Reshaping an antibody against calpastatin

A tyrosine on one of the target's helices sits where the antibody's heavy and light chains meet, touched by loops from both. The target is calpastatin from Prevotellaceae, possibly a single domain of it, and the binder is an antibody Fv. Every structure and outcome here reflects a computer model's reading of the interface, with nothing measured in a laboratory.

Target sequence: MNENEYNLQRFVDAQETEYATALSEIRSGGKRSHWIWYIFPQQKGLGHSYNSEYYGLDGTGEARAYLAHPLLGARLREISAALLKHKGRTTIRRLMGSQIDVLKLRTCMQLFDSISPGDIFAEVLDAFFNAKEE

Starting design: VH: QVQLQQSGPELVRPGVSVKISCKGSGHTFTKYFMHWVRQSHVKSLEWIGVISSDASWTNYNQRFKGKATMTVDKSSSTAYLELARLTSEDSAIYYCSRTAGKLEKYPAYWGQGTTLTVSS VL: DIMLTQSPLSLPVSLGDQASISCRSSQGKDEDDEEITVEWYLQKPGQSPKLLIYKTSNRASGVPDRFSGSGSGTDFILKISRVEAEDLGVYYCFQSLVLPLTFGGGTKLEIK

The two are predicted to dock like this:
């Protein structure tokens, strides 16, 4: 077994049933069920949750592999575009349903922006996180 | 029907290793997680760890790191628990248990248990 | 680690009684602000544990409707509306949100 290759299949498997739900929820005004870990993935951290440990990305190397994957990369861009359609119409807090999921989205977009600058991820950050709304 | 068949009871001396098997049947091509759990009179049920059915990921209870090793043989749909450097404190019933599917995290189907006796 | 504390340790009942078993979690949420949920298992003498309730309140397939689970925050309860002889054994709560996964200490349901 090639342990230095990433197990991206875990995301493909989870998304088999959950991606359509996630996309539909975002398109219709906001997240209403639990899918954040395998739709907007996070780098592995110090957390002890089962999902954080299982679905955590193994550094920027796995993030690059995730984005290069023809299904996963396309889906990440598609659902990011779905978020952007709400720009100026609602808050990211209402779209994501909880403050922790807002933070997870932010860190996910920051990670992918770092490996793909000038991509849709920067647009999401600018639309919902970098705007001056004082 | 999901069925988990474990290897038979073990009576061993201290200091040796043992490898317990857990063969699954009644399902095809379904991914899941396999848990290992031990039951002793002193500690009741203790979670040992979990391994994904494709063997790509494991997580161990810290108390069993260095003691327990989990593996999977995908070609035979068999999970294994190896216990090293056995002492009398390792005498217990060891269960395998799998999740219902790829998104569930809790044990849903249980093997019959393997009794391990480590005698002086 | 999440500690699950069950009470009582032993619950003597008469057949037909209602029974309630408590499970208390040392925390109510994981690091992702997800609420802790519990599973309930019954282990009859000489048998492996069997799943009764998952995600706090959902009955597993084939489990009679006299079993119900509830709870939120740190407090979880399994209720049996009318105890039958086949319900006797040891009940365990379990959580699968925070690693390491943990069981409660068990509650023995027995005839008084």
């Amino acid at each position: 077994m090639n342990e230095n290759e990433y197990n991206l299949q875990r995301f493909v498997d989870a998304q088999e049933t959950e991606y359509a739900t996630a996309l539909s929820e975002i398109r219709s005004g906001g997240k209403r069920s639990h899918w954040i870990w395998y739709i907007f993935p996070q780098q592995k951290g110090l957390g002890h949750s089962y999902n954080s440990e299982y679905y955590g990305l193994d550094g920027t190397g796995e993030a690059r592999a995730y984005l290069a994957h023809p299904l996963l990369g396309a889906r990440l861009r598609e659902i990011s575009a779905a978020l952007l359609k709400h720009k100026g119409r609602t808050t990211i807090r209402r779209l994501m349903g909880s403050q922790i999921d807002v933070l997870k989205l932010r860190t996910c977009m920051q990670l992918f922006d770092s490996i793909s600058p000038g991509d849709i991820f920067a647009e999401v950050l600018d639309a919902f996180f970098n705007a001056k709304e004082e | 029907q999901v069925q988990l068949q474990q290897s038979g009871p073990e009576l061993v001396r201290p200091g040796v290793s043992v490898k317990i098997s857990c063969k699954g049947s009644g399902h095809t091509f379904t991914k899941y997680f396999m848990h290992w759990v031990r039951q002793s009179h002193v500690k009741s049920l203790e979670w040992i760890g979990v391994i994904s059915s494709d063997a790509s990921w494991t997580n161990y209870n810290q108390r069993f790191k260095g003691k327990a090793t989990m593996t999977v043989d995908k070609s035979s749909s068999t999970a294994y628990l190896e216990l090293a450097r056995l002492t009398s404190e390792d005498s217990a019933i060891y269960y395998c248990s799998r999740t219902a599917g790829k998104l569930e995290k809790y044990p849903a189907y249980w093997g019959q248990g393997t009794t391990l006796t480590v005698s002086s | 680690d999440i500690m699950l504390t069950q009470s009582p340790l032993s619950l003597p009942v008469s057949l037909g009684d209602q029974a309630s078993i408590s499970c208390r979690s040392s925390q109510g949420k994981d690091e992702d602000d997800e609420e802790i949920t519990v599973e309930w298992y019954l282990q009859k003498p000489g048998q492996s544990p069997k799943l009764l309730i998952y995600k706090t309140s959902n009955r597993a397939s084939g489990v009679p409707d006299r079993f119900s689970g509830s709870g939120s925050g740190t407090d979880f309860i399994l209720k049996i509306s009318r105890v039958e002889a086949e319900d006797l054994g040891v009940y365990y709560c379990f959580q699968s949100l925070v690693l390491p996964l943990t069981f409660g200490g068990g509650t023995k349901l027995e005839i008084k």

Numbering runs sequentially along each chain and follows no antibody scheme. That tyrosine is target Y50. At the start, the heavy chain also reaches target D13, E53 and Y54, while the light chain covers target W37, K104 and the loop through H48 and S49.

1. The heavy chain takes F to Y at position 33 and W to V at position 57. Predicted binding is greatly reduced relative to the start. Both original rings rest against target Y50 and Y54, with heavy-chain W57 also meeting target E53, but the mutated antibody cannot be placed reliably. Valine may cover too little surface, or the added hydroxyl may not fit. The starting design is kept.

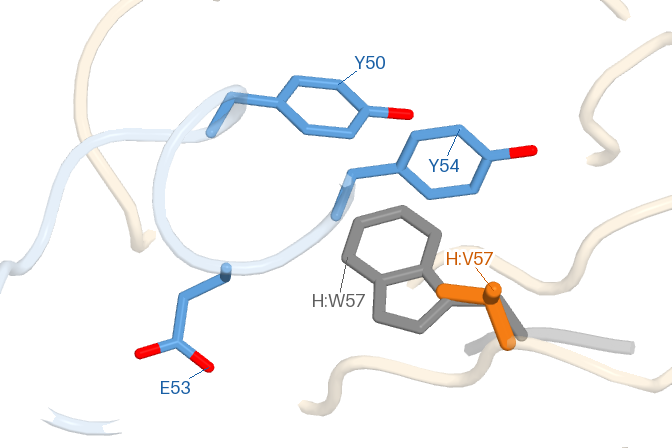
Heavy-chain W to V at position 57, with the old side chain in gray, the new one in orange, and target Y50, E53 and Y54 in blue. Here and below, any dashes link polar atoms that lie close in one sampled model; the text goes by what most predictions agree on, which may be fewer bonds.

2. The heavy chain takes F to H at position 33 and W to F at position 57, and predicted binding is improved. The histidine still lies against target Y50 and Y54, and it adds a hydrogen bond to Y50 that phenylalanine cannot offer. Heavy-chain F57 reaches the same residues as the larger tryptophan. Nearby, heavy-chain V50 now touches target Y50, and heavy-chain D54 hydrogen bonds to target N7. The mutations share the credit, and both are carried forward.

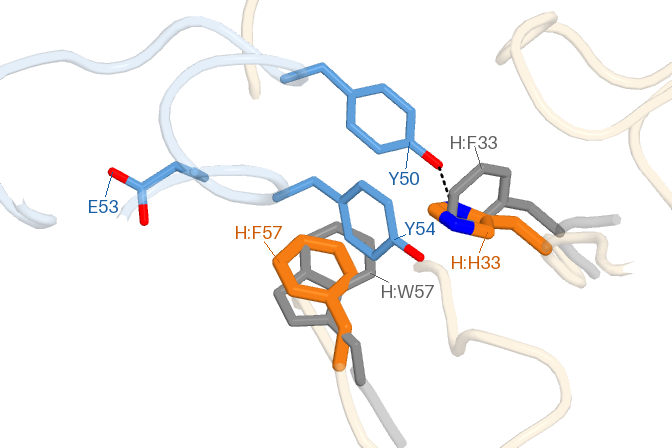
Heavy-chain W to F at position 57 and F to H at position 33, beside target Y50, E53 and Y54.

3. With light-chain K to Y at position 29, predicted binding is essentially unchanged from the best design so far. Neither side chain makes lasting contact with the target, which probably explains why trading a charge for a ring matters little in this part of CDR-L1. The mutation is dropped.

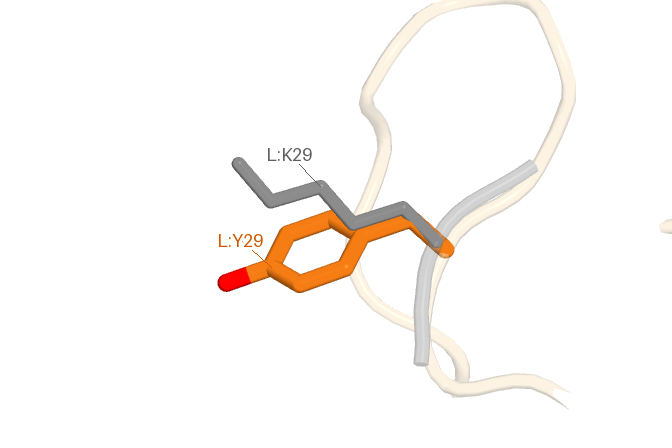
Light-chain K to Y at position 29, with no target residue near enough to draw.

4. This design combines heavy-chain F to Y at position 57 and K to V at position 105 with light-chain L to F at position 97. Predicted binding is reduced. Heavy-chain Y57 adds a hydrogen bond to target E53, and heavy-chain V105 still touches target Y50. However, light-chain position 97 loses its backbone hydrogen bond with target Y50, and light-chain D32 loses its bonds to target W37 and S49. Those losses may outweigh the gain, and none of the mutations is kept.

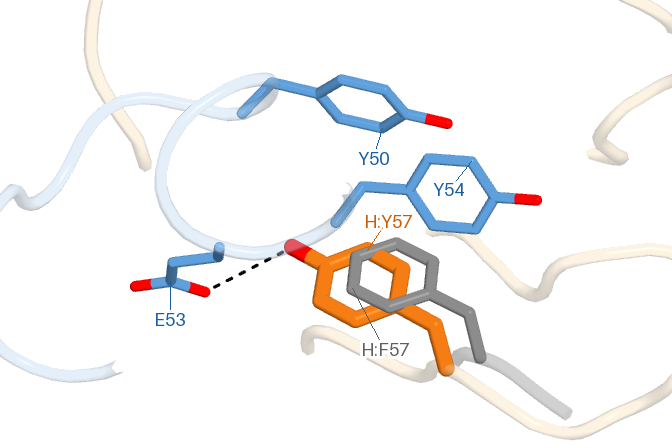
Heavy-chain F to Y at position 57, near target Y50, E53 and Y54.

5. The light chain receives E to L at position 31 and L to Y at position 99. Predicted binding is sharply reduced. Beforehand, the glutamate hydrogen bonds to the backbone of target H48 and S49, while light-chain L99 nestles against target S49, Y50 and E53. Afterward there is no dependable model of the complex, so the contacts cannot show which mutation is responsible. Both are discarded.

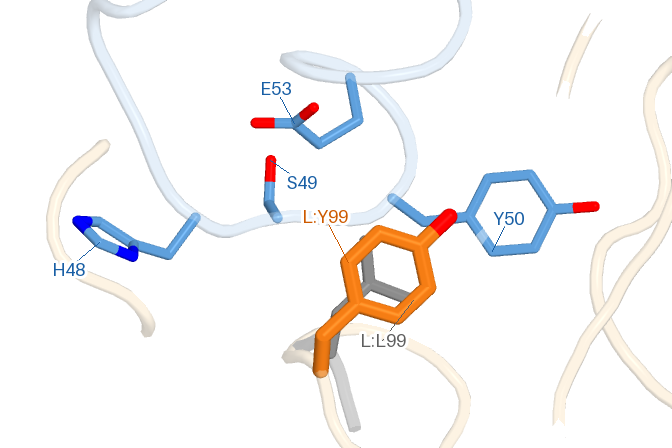
Light-chain L to Y at position 99, with target H48, S49, Y50 and E53.

6. Heavy-chain S to E at position 52 and F to L at position 57 join light-chain V to F at position 98. The result is reduced predicted binding. The glutamate reaches farther than serine, hydrogen bonding to target N7 and Y54. Yet the leucine holds only target Y54, heavy-chain H33 and V50 stop packing against target Y50, and light-chain F98 finds no steady partner. Poorer coverage of that tyrosine is a plausible cause, and the design is set aside.

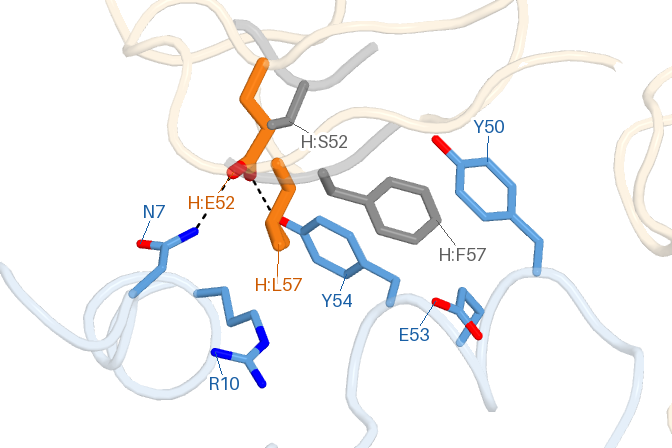
Heavy-chain F to L at position 57 and S to E at position 52, among target N7, R10, Y50, E53 and Y54.

7. Heavy-chain K to T at position 31 comes with light-chain L to F at position 97 and L to I at position 99. Predicted binding is about unchanged. Threonine gives up the lysine's contact with target D13, but heavy-chain K102 gains a salt bridge there, perhaps compensating. Both light-chain positions keep their backbone hydrogen bonds, so phenylalanine at 97 need not break the bond lost in design 4. Design 2 remains the best design so far.

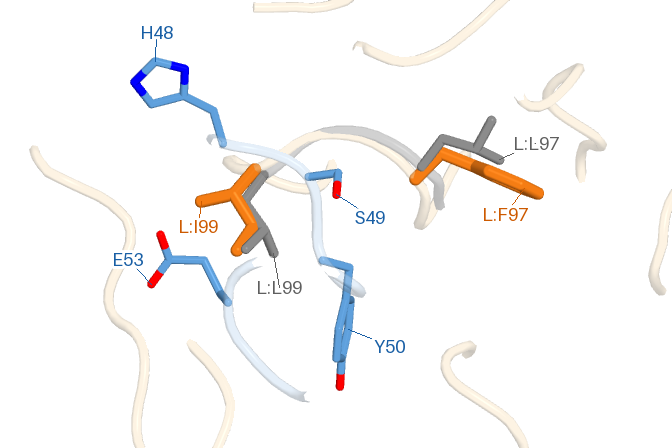
Light-chain L to I at position 99 and L to F at position 97, alongside target H48, S49, Y50 and E53.

8. The mutations are heavy-chain S to D at position 56, plus light-chain E to I at position 31 and D to W at position 32. Predicted binding is improved. The isoleucine trades hydrogen bonds to the target backbone for packing against target L46 and H48. The tryptophan gives up the old aspartate's hydrogen bonds and salt bridge, laying its broad ring against target W37, S52 and K104, while light-chain E34 takes over the bond to W37 and the bridge to K104. Heavy-chain D56 still touches target N7, here without a hydrogen bond. More nonpolar contact, with a neighbor supplying the polar links, may explain the gain, though no mutation is tested alone. All three are carried forward.

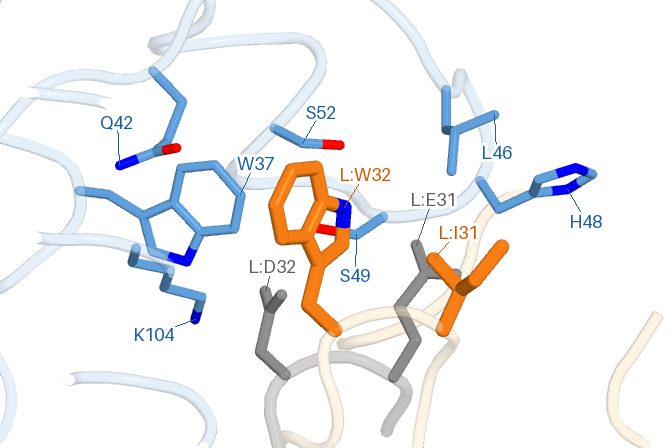
Light-chain D to W at position 32 and E to I at position 31, with target W37, Q42, L46, H48, S49, S52 and K104.

9. On its own, heavy-chain H to Y at position 33 leaves predicted binding greatly reduced from design 8. Histidine fits against target Y50 and Y54 and hydrogen bonds to Y50, whereas tyrosine yields no trustworthy arrangement. Since phenylalanine is accommodated at the start, the extra hydroxyl probably lacks room, which could also account for design 1. Histidine stays.

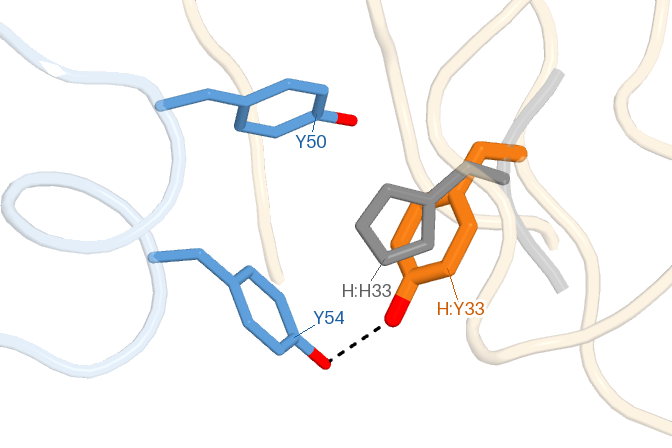
Heavy-chain H to Y at position 33, next to target Y50 and Y54.

10. The heavy chain takes D to S at position 54 and F to V at position 57. Predicted binding is strongly reduced. Serine loses the hydrogen bond to target N7, and valine reaches target Y54 but no longer Y50 or E53. The salt bridge from heavy-chain K31 to target D13 also disappears. Together with designs 1 and 6, this suggests that position 57 needs a ring, although it never changes alone. Neither mutation is retained.

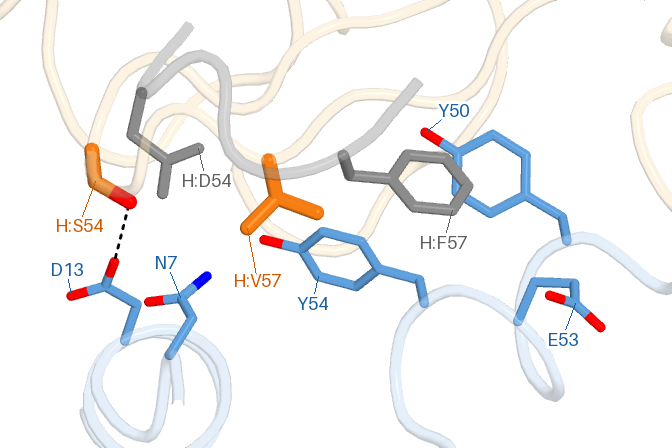
Heavy-chain F to V at position 57 and D to S at position 54, with target N7, D13, Y50, E53 and Y54.

11. Heavy-chain V to I at position 50 is paired with light-chain V to A at position 98, and predicted binding is greatly reduced. The isoleucine still meets target Y50, and the alanine, like the valine before it, only grazes the target. Heavy-chain H33 loses its packing against target Y50, and light-chain I31 leaves target L46, but these modest shifts do not fully explain so large a drop. Both valines stay.

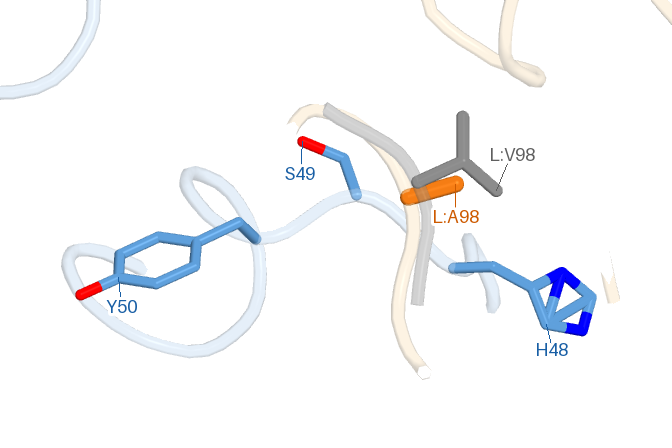
Light-chain V to A at position 98, near target H48, S49 and Y50.

12. After heavy-chain L to M at position 103, predicted binding is reduced. This CDR-H3 leucine sits against target A14, E18 and Y38, and methionine loses the contact with E18. A branched side chain may fill the spot better than a flexible, unbranched one. Design 8 is still the best design so far.

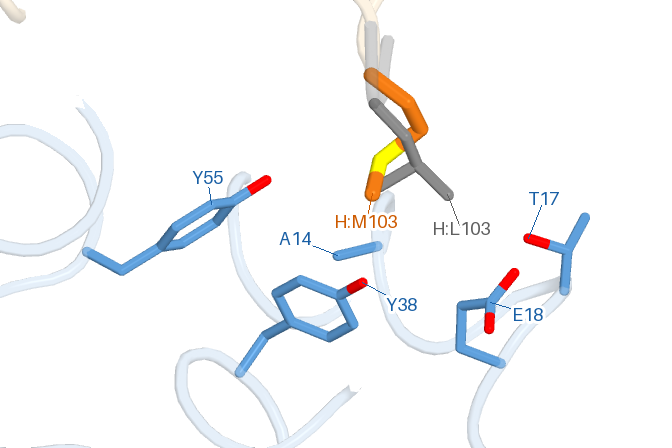
Heavy-chain L to M at position 103, among target A14, T17, E18, Y38 and Y55.

13. With light-chain L to F at position 99, predicted binding is improved. Phenylalanine preserves the backbone hydrogen bond with target H48 and the packing against target S49, Y50 and E53. It also presses against H48, as light-chain V98 now does. The broader ring seems to cover this loop more fully, and the mutation is kept.

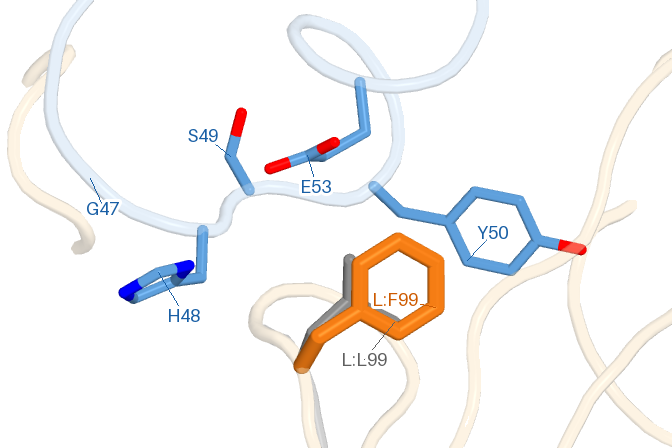
Light-chain L to F at position 99, beside target G47, H48, S49, Y50 and E53.

14. Heavy-chain S to D at position 52 accompanies light-chain E to M at position 34 and F to Y at position 99. Predicted binding is sharply reduced from design 13, and the antibody has no reliable placement. Methionine cannot replace the glutamate's salt bridge to target K104, and aspartate puts a charge where serine only brushes target Y54. Tyrosine at light-chain position 99 also appears in design 5, which makes its hydroxyl a suspect, though an unproven one. All three mutations are dropped.

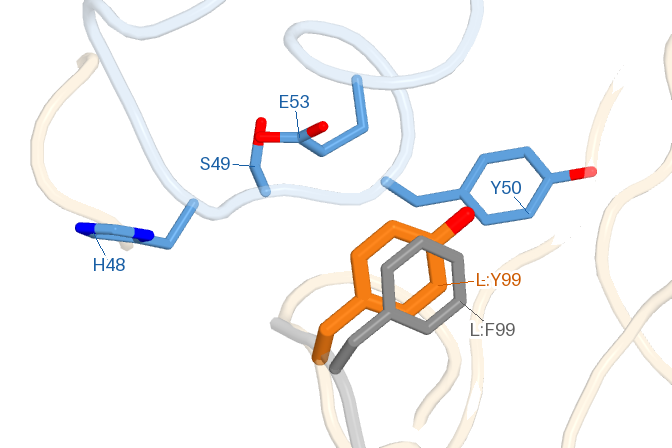
Light-chain F to Y at position 99, with target H48, S49, Y50 and E53.

The best design overall is design 13, which carries heavy-chain H33, D56 and F57 and light-chain I31, W32 and F99. Its interface is modelled with confidence, and its predicted binding is greatly improved over the start.

Final design: VH: QVQLQQSGPELVRPGVSVKISCKGSGHTFTKYHMHWVRQSHVKSLEWIGVISSDADFTNYNQRFKGKATMTVDKSSSTAYLELARLTSEDSAIYYCSRTAGKLEKYPAYWGQGTTLTVSS VL: DIMLTQSPLSLPVSLGDQASISCRSSQGKDIWDEEITVEWYLQKPGQSPKLLIYKTSNRASGVPDRFSGSGSGTDFILKISRVEAEDLGVYYCFQSLVFPLTFGGGTKLEIK

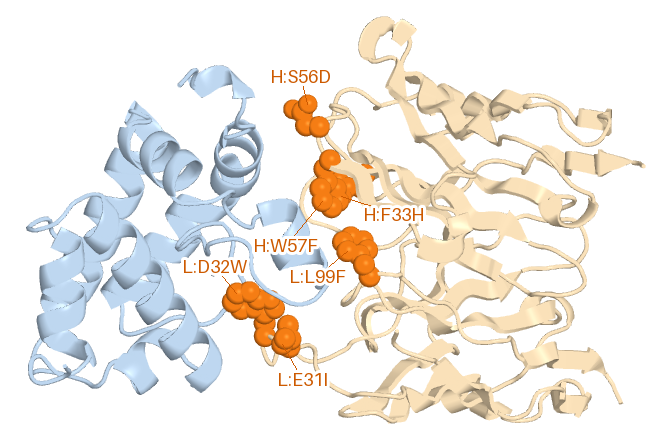
The whole final complex, with the target in pale blue, the binder in pale orange, and side chains that differ from the start as orange spheres.

The predictions favor closely fitted rings around target Y50: histidine at heavy-chain position 33, and phenylalanine at heavy-chain position 57 and light-chain position 99. Backbone hydrogen bonds from light-chain positions 97 and 99 hold the same stretch of the target. Toward target L46, W37 and K104, the favored combination is a branched nonpolar residue at light-chain position 31, tryptophan at 32 and glutamate at 34. On the heavy chain, the favored design keeps lysines at 31 and 102 for the acidic patch at target D13 and E16, aspartates at 54 and 56 for target N7, and leucine at 103.

The predictions argue against tyrosine at heavy-chain position 33 and methionine at heavy-chain position 103, each tested alone. With less certainty, they also disfavor nonaromatic residues at heavy-chain position 57, tyrosine at light-chain position 99, and new hydrogen bonds that come at the cost of the fit around target Y50.